# Mutations in a minibinder designed against MoaE

The starting design was an 88-residue helical minibinder directed at molybdenum cofactor biosynthesis protein MoaE from Actinomycetes. All structures and binding effects described here were computed, and none was measured.

Target sequence: MIRTALTERPLDVAAHVAELDDPRSGAVATFVGRVRDHDPGVTGEVVGLDYSAHPDAADVLRTIAEQHATRDDVLGLVVSHRVGTLAVGDVAIVAAVSTAHRAEAFTVCRELVEHVKAELPVWKRELLADGSHVWVGSA

Starting binder sequence: SMEEKIELWTEAAKEVVKRLREKGEENLSAEKILERFDKKAIEVQIEQGDSEEEIEVYMRLAEKIFVWVMKRENFNPAIVEAIEKLLQ

The predicted pose of the binder on its target:
């Protein structure tokens, strides 16, 4: 089972985990990425950010997810990335992977997240406390 | 709109890669390759009516799109990495 989404709506972490309900699943590993109030590449207090996405981003996310979901250990895989304007503390990405045993769940989840961060065409712009904004890379 | 700019920068990036391949210039320095994209990206922004301040700010996004396109086009990874370092 594979589910992917690029959405402007708030992400529900518990709902992502609940979708992975295969009775063979002994483990679910989850990654939650949140907007922080600090970015080492930015001077000043970050109060939010704006994610821009390439029109192909949803298809790219699906392709990445499929590559990881076809691994022999994976029973289910769900990943969502939020786009648009986010406040500090908002969830930007949720990834959840279910497998029979915990080691595979953690390994696949970590590799999925690293792959998404490396190749998903989304880019962020930091919003600062003084009302200005700074365009920072995803590096 | 931002979506329109992203699409135009994507096409500019694809055209730069295509021209480098056609001319046999894929092994130019990372600086020269980036400069060719930057000139095309600025032309897009001027045509879109961006101010000088907007051009400077949005150029950072345009350059990340260029890196993404080069990776999709299987451009020389060593040059892509060198460009990524220039953009840090």

The binder met the target with its first and third helices. On helix 1, Glu3 and Glu7 rested against Pro55 in a target loop, while Ile6 packed against the neighbouring His54 and Thr10 hydrogen-bonded to it.

Helix 3 lay across two tryptophans on the target's strands. Binder Arg60 and Leu61 touched Trp135, and Leu61, Lys64 and Ile65 touched Trp123, with Lys64 also reaching target Val136 and Gly137. Binder Trp68 sat against target His54, Pro121 and Trp123 and formed a hydrogen bond to the backbone of Glu119.

Each mutant was compared with its parent, the best design up to that point. Mutated positions always belong to the binder.

## 1. Positions 57 and 58

Glutamate in place of Val57 and asparagine in place of Tyr58, both on helix 3, gave a higher predicted affinity. Val57 had only grazed target His133 and Trp135, and Tyr58 had grazed target Arg125. Both new residues lay lightly against Trp135. Polar side chains may suit this edge of the interface, but such faint contacts did not explain the gain or assign it to either mutation. This mutant became the parent.

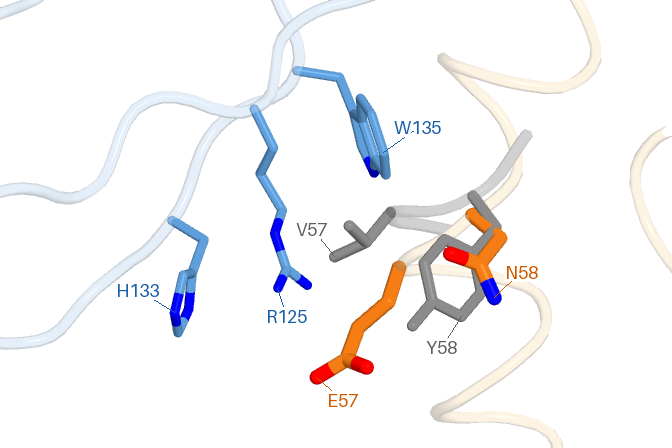
Glu57 and Asn58 in place of valine and tyrosine near target Arg125, His133 and Trp135, with old side chains in gray, new ones in orange and target residues in blue. In every panel, a dashed line is a polar contact in that particular model; some don't hold up in repeat predictions, and the text doesn't count them.

## 2. Position 7

With isoleucine in place of Glu7 on helix 1, predicted affinity rose. Both side chains packed against target Pro55. A proline ring offers a carboxylate no hydrogen bond or opposite charge, so a branched hydrocarbon was probably the better partner. Ile7 was carried forward.

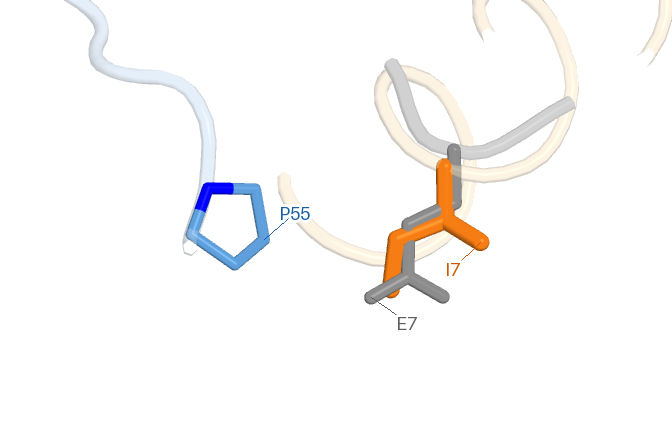
Isoleucine in place of Glu7, beside target Pro55.

## 3. Position 6

Threonine in place of Ile6 brought a predicted loss. The smaller, more polar residue still met target His54, but presumably covered the ring less well. Binder Thr10 also stopped packing against His54, and binder Lys71 lost a hydrogen bond that it made in the parent to the backbone of target Ala118. Ile6 was retained.

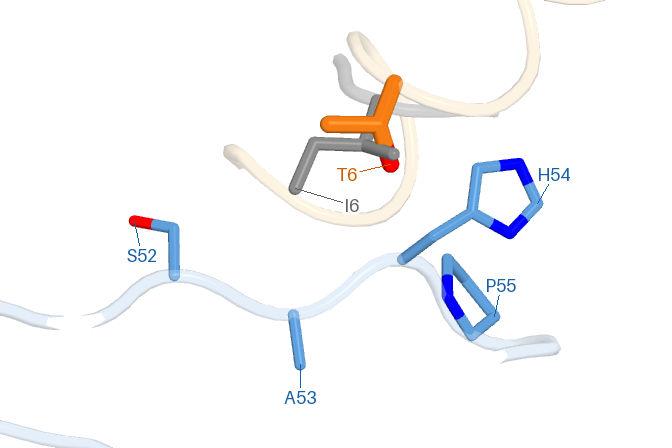
Threonine in place of Ile6, with target Ser52, Ala53, His54 and Pro55.

## 4. Positions 61, 64 and 72

A mutant with aspartate in place of Leu61, phenylalanine in place of Lys64 and glutamine in place of Arg72 was far less likely to bind, by the model. No reliable pose emerged, so its contacts could not be read. In the parent, Leu61 had packed against both target tryptophans, Lys64 had met target Trp123 and Val136, and Arg72 had skimmed target Val60. Burying a charge at position 61 was a plausible cause, although the mutations were not separated. None was kept.

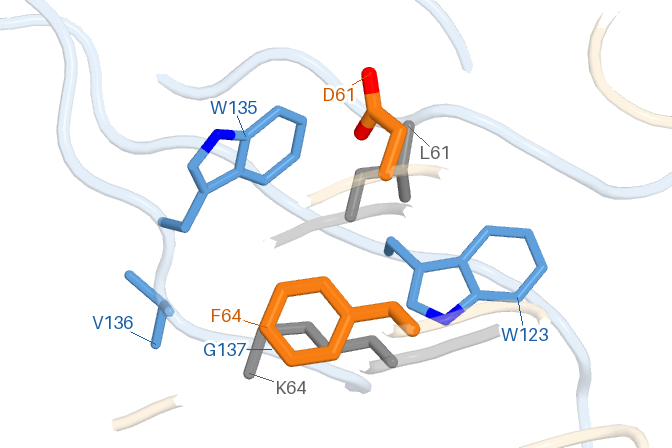
Phenylalanine in place of Lys64 and aspartate in place of Leu61, with target Trp123, Trp135, Val136 and Gly137.

## 5. Position 64

Methionine in place of Lys64 was superior by the score. The lysine had lain against target Trp123 and Val136, whereas the methionine reached Trp123, Trp135 and Gly137. Methionine is similarly long and flexible but uncharged, which probably let it settle against both indole rings without the cost of taking an ammonium group out of water. Met64 joined the parent.

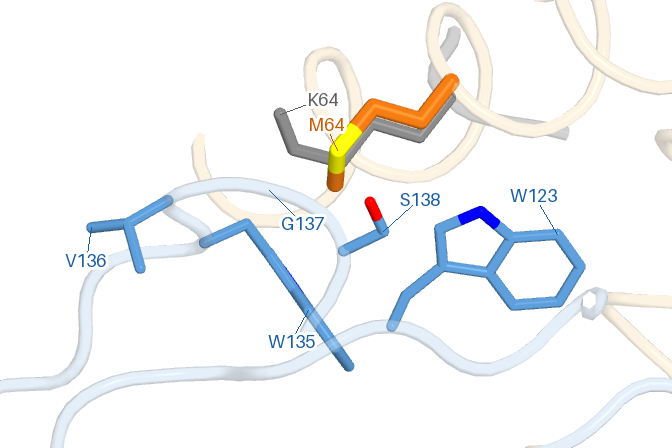
Methionine in place of Lys64, with target Trp123 and the stretch from Trp135 to Ser138.

## 6. Positions 6 and 7

Predicted affinity fell with leucine in place of Ile6 and arginine in place of Ile7. Leu6 kept the contact with target His54 and added Pro55, while Arg7 still lay on Pro55, returning a charge to that nonpolar surface. On helix 3, two hydrogen bonds of the parent disappeared: binder Asn58 to target Trp135, and binder Lys71 to the backbone of target Ala118. Either mutation could have contributed, and both isoleucines stayed.

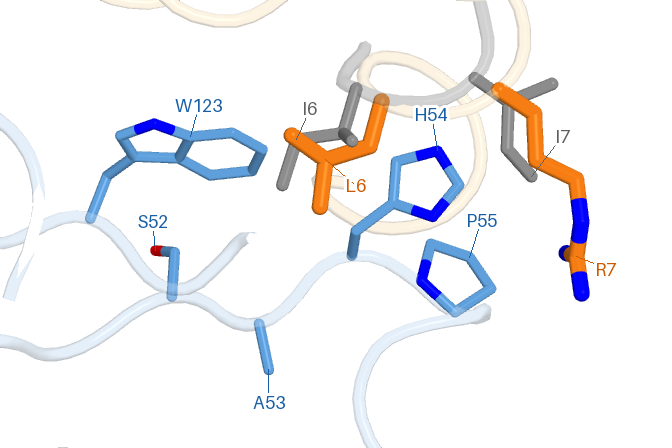
Leucine and arginine in place of Ile6 and Ile7, with target Ser52 to Pro55 and Trp123.

## 7. Positions 61 and 68

Glutamate in place of Leu61, together with tyrosine in place of Trp68, caused a large predicted loss. Both positions lost contact with target Trp123. Glu61 stayed on Trp135 and hydrogen-bonded to target Ser52. Tyr68 stayed on His54 and Pro121 but hydrogen-bonded to target Asp56 instead of the Glu119 backbone.

Elsewhere, binder Arg72 gained a salt bridge to Asp56 and Ile6 reached Pro55, while Glu3 left Pro55 and the Asn58 and Lys71 hydrogen bonds were lost. The new polar contacts apparently could not make up for the disrupted packing, and the mutant was set aside.

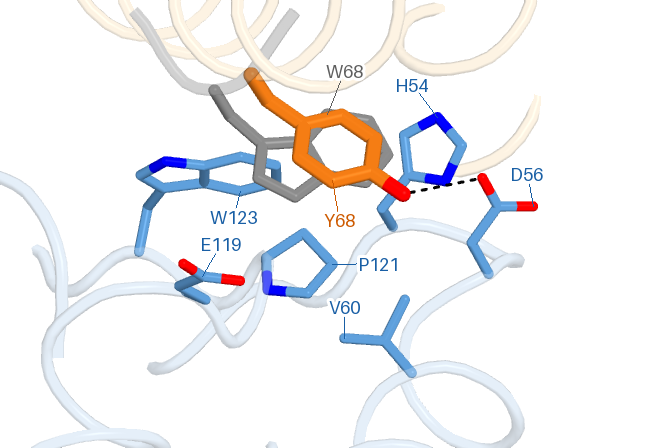
Tyrosine in place of Trp68, with target His54, Asp56, Val60, Glu119, Pro121 and Trp123.

## 8. Position 6

Leucine in place of Ile6, this time alone, gave a lower predicted affinity. It kept the contact with target His54 and also reached Trp123, so the contacts offered no explanation. The two residues are isomers, which suggested that the position of the branch mattered as well as hydrophobicity. The parent was unchanged.

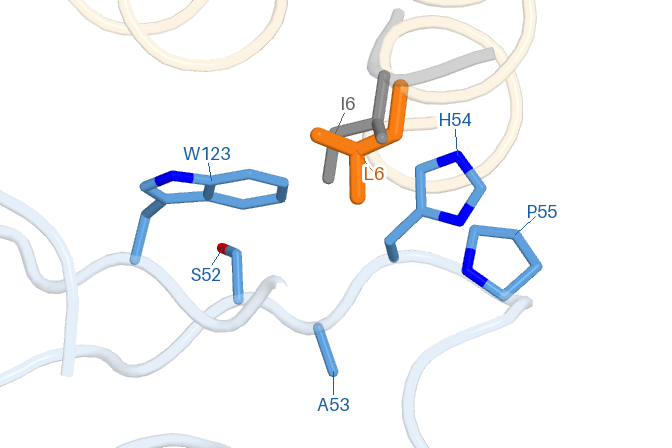
Leucine in place of Ile6, with target Ser52 to Pro55 and Trp123.

## 9. Position 57

Serine in place of Glu57 left predicted affinity about the same. In the current parent, Glu57 formed a salt bridge with target Arg125, whereas the serine only brushed Trp135. The bridge thus appeared to contribute little, as often happens where water competes for both charges. Glu57 remained.

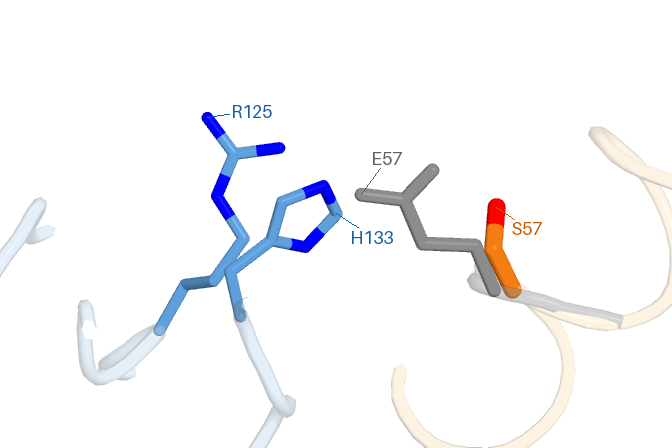
Serine in place of Glu57, near target Arg125 and His133.

## 10. Position 61

With proline in place of Leu61, predicted affinity fell steeply. Proline touched target Trp135 but not Trp123, and binder Asn58 lost its hydrogen bond to Trp135. Besides having a shorter reach, proline lacks the backbone NH that a helix needs, so it may have both thinned the packing and distorted helix 3. Leu61 was kept.

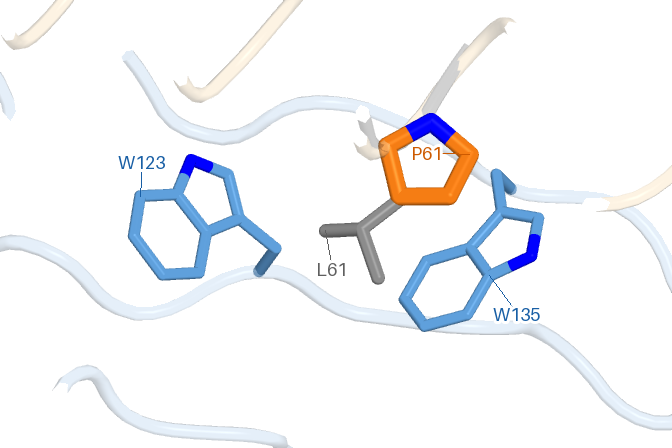
Proline in place of Leu61, beside target Trp123 and Trp135.

## 11. Positions 2 and 57

Phenylalanine in place of Met2 and isoleucine in place of Glu57 made a mutant that was inferior by the score. Phe2 packed against target Trp135, where methionine had only grazed that residue and Ser52. Ile57 gave up the Arg125 salt bridge for marginal contact with His133 and Trp135. Because serine had been tolerated at 57, the missing bridge was an unlikely sole cause. Poorly buried hydrophobic surface at either site may have mattered. Neither mutation was adopted.

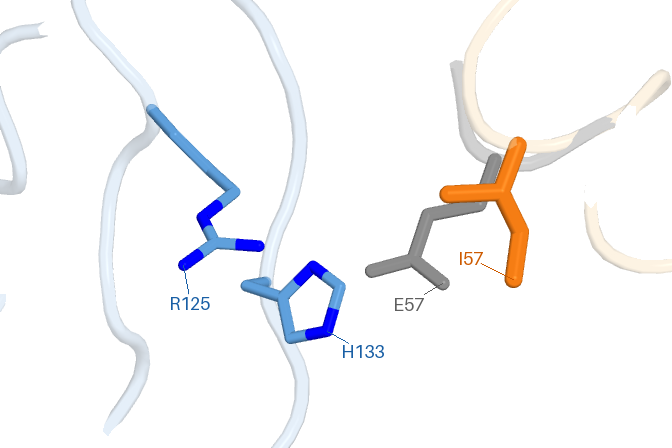
Isoleucine in place of Glu57, near target Arg125 and His133.

## 12. Positions 6 and 71

The mutant carrying leucine in place of Ile6 and arginine in place of Lys71 was less likely to bind, by the model. Leu6 lay against target His54 and Pro55. Arg71 scarcely reached target Ala118 and did not reproduce the lysine's hydrogen bond to its backbone. Since Leu6 alone had been unfavorable, the arginine's share was uncertain. The parent stood.

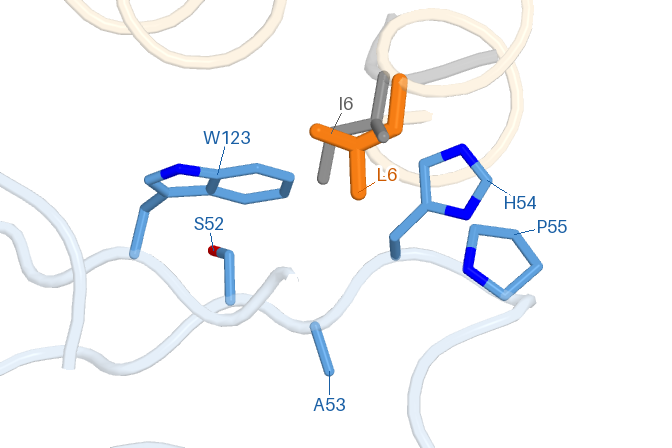
Leucine in place of Ile6, shown with target Ser52, Ala53, His54, Pro55 and Trp123.

## 13. Positions 57, 60 and 64

Glutamine in place of Glu57, glutamate in place of Arg60 and histidine in place of Met64 lowered predicted affinity. His64 touched only target Gly137, leaving both tryptophans that methionine had covered. Gln57 lacked the Arg125 salt bridge, Glu60 made only slight contact with Trp135 where arginine had packed, and the Asn58 hydrogen bond was lost. Reduced cover of the tryptophans was a likely reason, and the mutations were discarded.

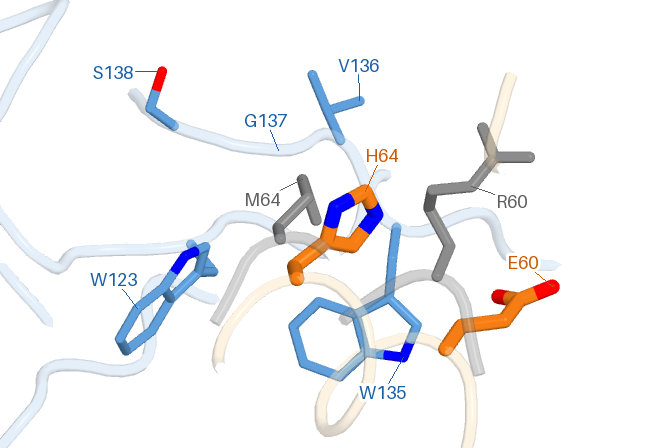
Histidine in place of Met64 and glutamate in place of Arg60, with target Trp123 and Trp135 to Ser138.

## 14. Positions 57 and 60

A predicted loss followed from aspartate in place of Glu57 and glutamine in place of Arg60. The shorter acid made no salt bridge to target Arg125 and merely brushed Trp135. Gln60 still packed against Trp135 and binder Ile6 gained contact with Trp123, but Asn58 again lost its hydrogen bond. That loss, or aspartate's poor helix propensity, may have contributed. The parent was retained.

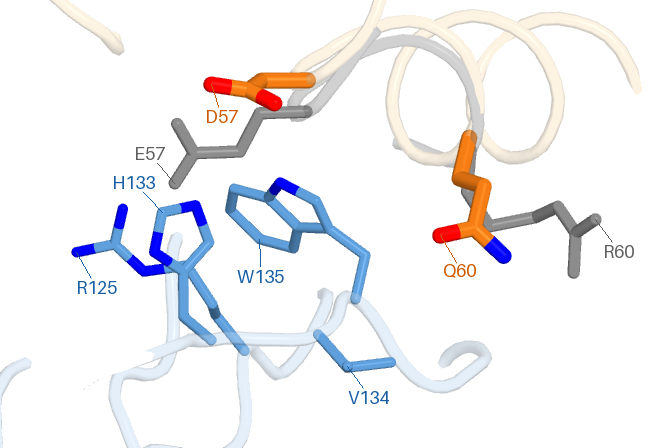
Aspartate in place of Glu57 and glutamine in place of Arg60, with target Arg125, His133, Val134 and Trp135.

## 15. Positions 7, 58 and 68

Predicted affinity was much lower with methionine in place of Ile7, isoleucine in place of Asn58 and threonine in place of Trp68. Met7 preserved the contact with target Pro55, but Ile58 could not hydrogen-bond to Trp135 and made no lasting contact. Thr68 touched only Trp123, giving up His54, Pro121 and the Glu119 hydrogen bond. Binder Ile6 gained contact with Trp123, and Lys71 lost its bond to Ala118. Removing the large ring at 68 was a likely contributor, though it was not tested alone. Nothing was carried forward.

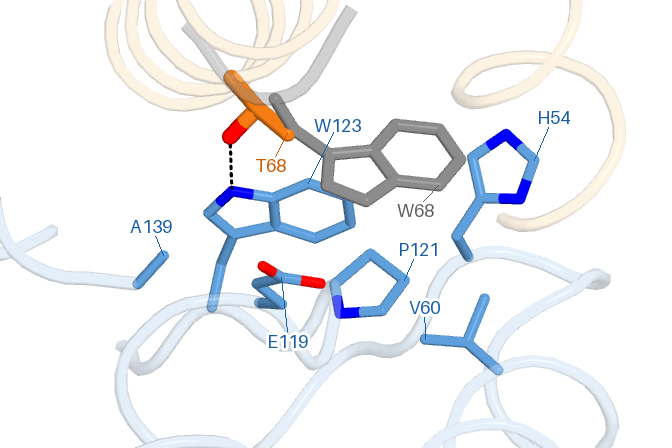
Threonine in place of Trp68, with target His54, Val60, Glu119, Pro121, Trp123 and Ala139.

## 16. Positions 6, 57 and 71

Valine in place of Ile6, valine in place of Glu57 and methionine in place of Lys71 were together far inferior by the score. Val6 still met target His54, with one carbon fewer. Val57 traded the Arg125 salt bridge for faint contact with His133 and Trp135, and Met71 could not hydrogen-bond to the Ala118 backbone. Several smaller penalties may have added up. The parent stayed as it was.

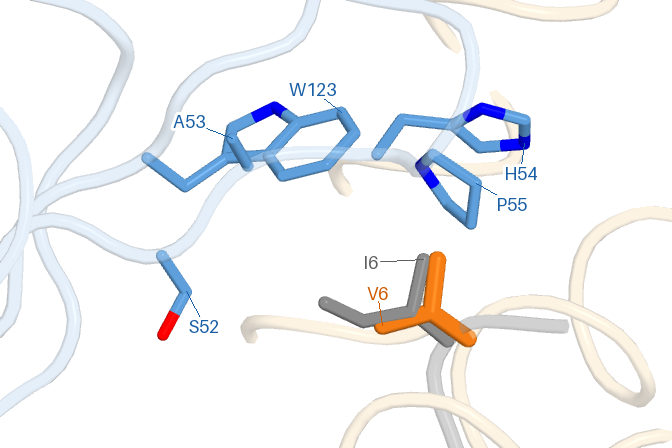
Valine in place of Ile6, with target Ser52 to Pro55 and Trp123.

## 17. Positions 60, 65 and 68

Leucine in place of Arg60, valine in place of Ile65 and phenylalanine in place of Trp68 produced a predicted gain. Leu60 kept the contact with target Trp135 and added Val136, and Val65 stayed on Trp123. Phe68 lost Trp123 and the Glu119 hydrogen bond, but held His54 and Pro121 and reached target Val60. Binder Ile6 now packed against Trp123, while Glu3 loosened from Pro55.

Better nonpolar packing may have outweighed the lost hydrogen bond, although no single mutation could be credited. All three entered the parent.

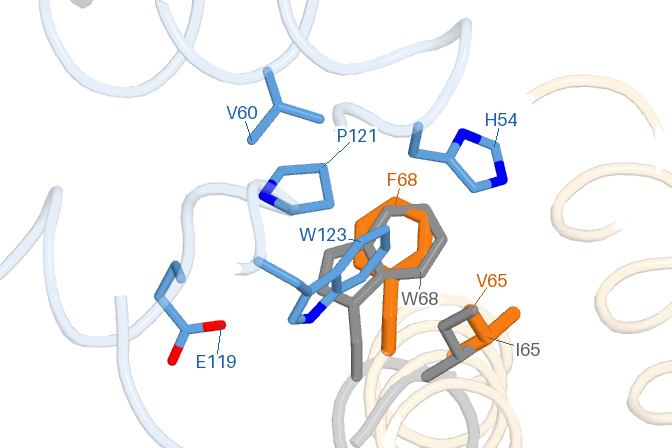
Phenylalanine in place of Trp68 and valine in place of Ile65, with target His54, Val60, Glu119, Pro121 and Trp123.

## 18. Positions 3, 57 and 58

Lysine in place of Glu3, lysine in place of Glu57 and histidine in place of Asn58 left the binder less likely to bind, by the model. Lys3 lost an already faint contact with target Pro55, and His58 preserved the hydrogen bond to Trp135. In this parent, Glu57 had packed against and hydrogen-bonded to target His133, whereas Lys57 only skimmed Trp135. Repulsion from nearby target Arg125 was one possible cause. The mutant was not kept.

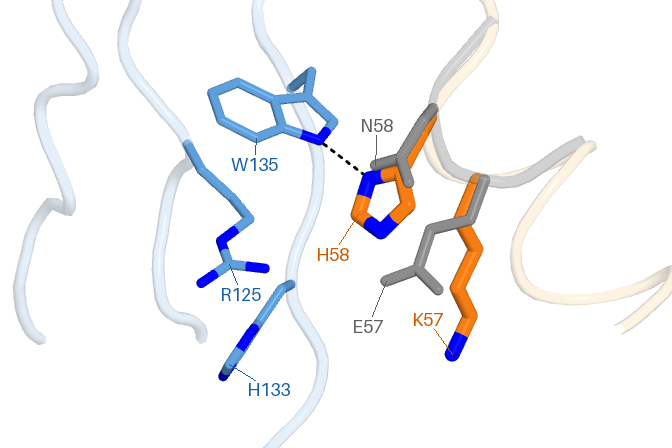
Histidine in place of Asn58 and lysine in place of Glu57, with target Arg125, His133 and Trp135.

## 19. Positions 21 and 29

Lysine in place of Arg21 on helix 1 and proline in place of Ser29 in a loop made no appreciable difference to predicted affinity. Neither position held a contact with the target before or after. A salt bridge appeared between binder Arg72 and target Asp56, without evident benefit. The parent was kept.

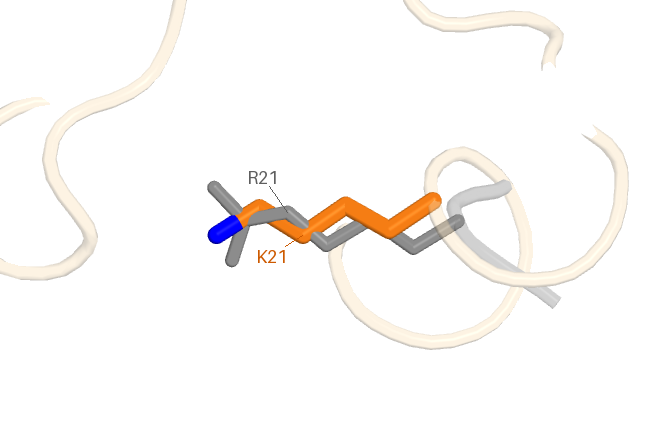
Lysine in place of Arg21, with no target residue near enough to be drawn.

## The final design

The best design overall was mutant 17, which had a confidently modelled interface and a far higher predicted affinity than the start. It carried the new residues Ile7, Glu57, Asn58, Leu60, Met64, Val65 and Phe68.

Final binder sequence: SMEEKIILWTEAAKEVVKRLREKGEENLSAEKILERFDKKAIEVQIEQGDSEEEIEENMLLAEMVFVFVMKRENFNPAIVEAIEKLLQ

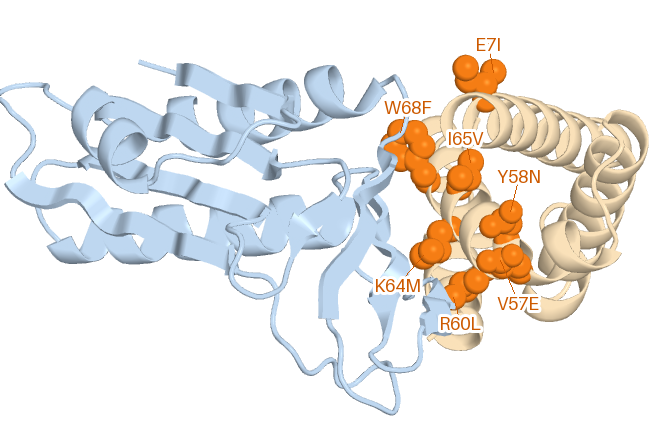
The final complex, with the target in pale blue, the binder in pale orange and the side chains that differ from the start as orange spheres.

## What the predictions favored

The predictions favored uncharged, hydrophobic cover for target Trp123 and Trp135. Binder Leu61 spanned both rings, supported by flexible Met64 and Val65 on Trp123 and by Leu60 and Met2 on Trp135. An aromatic ring at binder position 68, finally phenylalanine, filled the site formed by target His54, Val60 and Pro121. At the target's His54–Pro55 loop, the preferred residues were isoleucines at binder positions 6 and 7, with Thr10 hydrogen-bonding to His54.

Polar residues suited the edge. Binder Asn58 hydrogen-bonded to target Trp135 and Glu57 to target His133, although serine had served about as well at 57.

The changes to avoid, by these predictions, were proline at 61 and threonine or even leucine at 6. Acids at 61, threonine at 68, histidine at 64 and replacements of Lys71 also accompanied losses, but were tested only alongside other mutations. Throughout, well-fitted nonpolar packing appeared to count for more than salt bridges.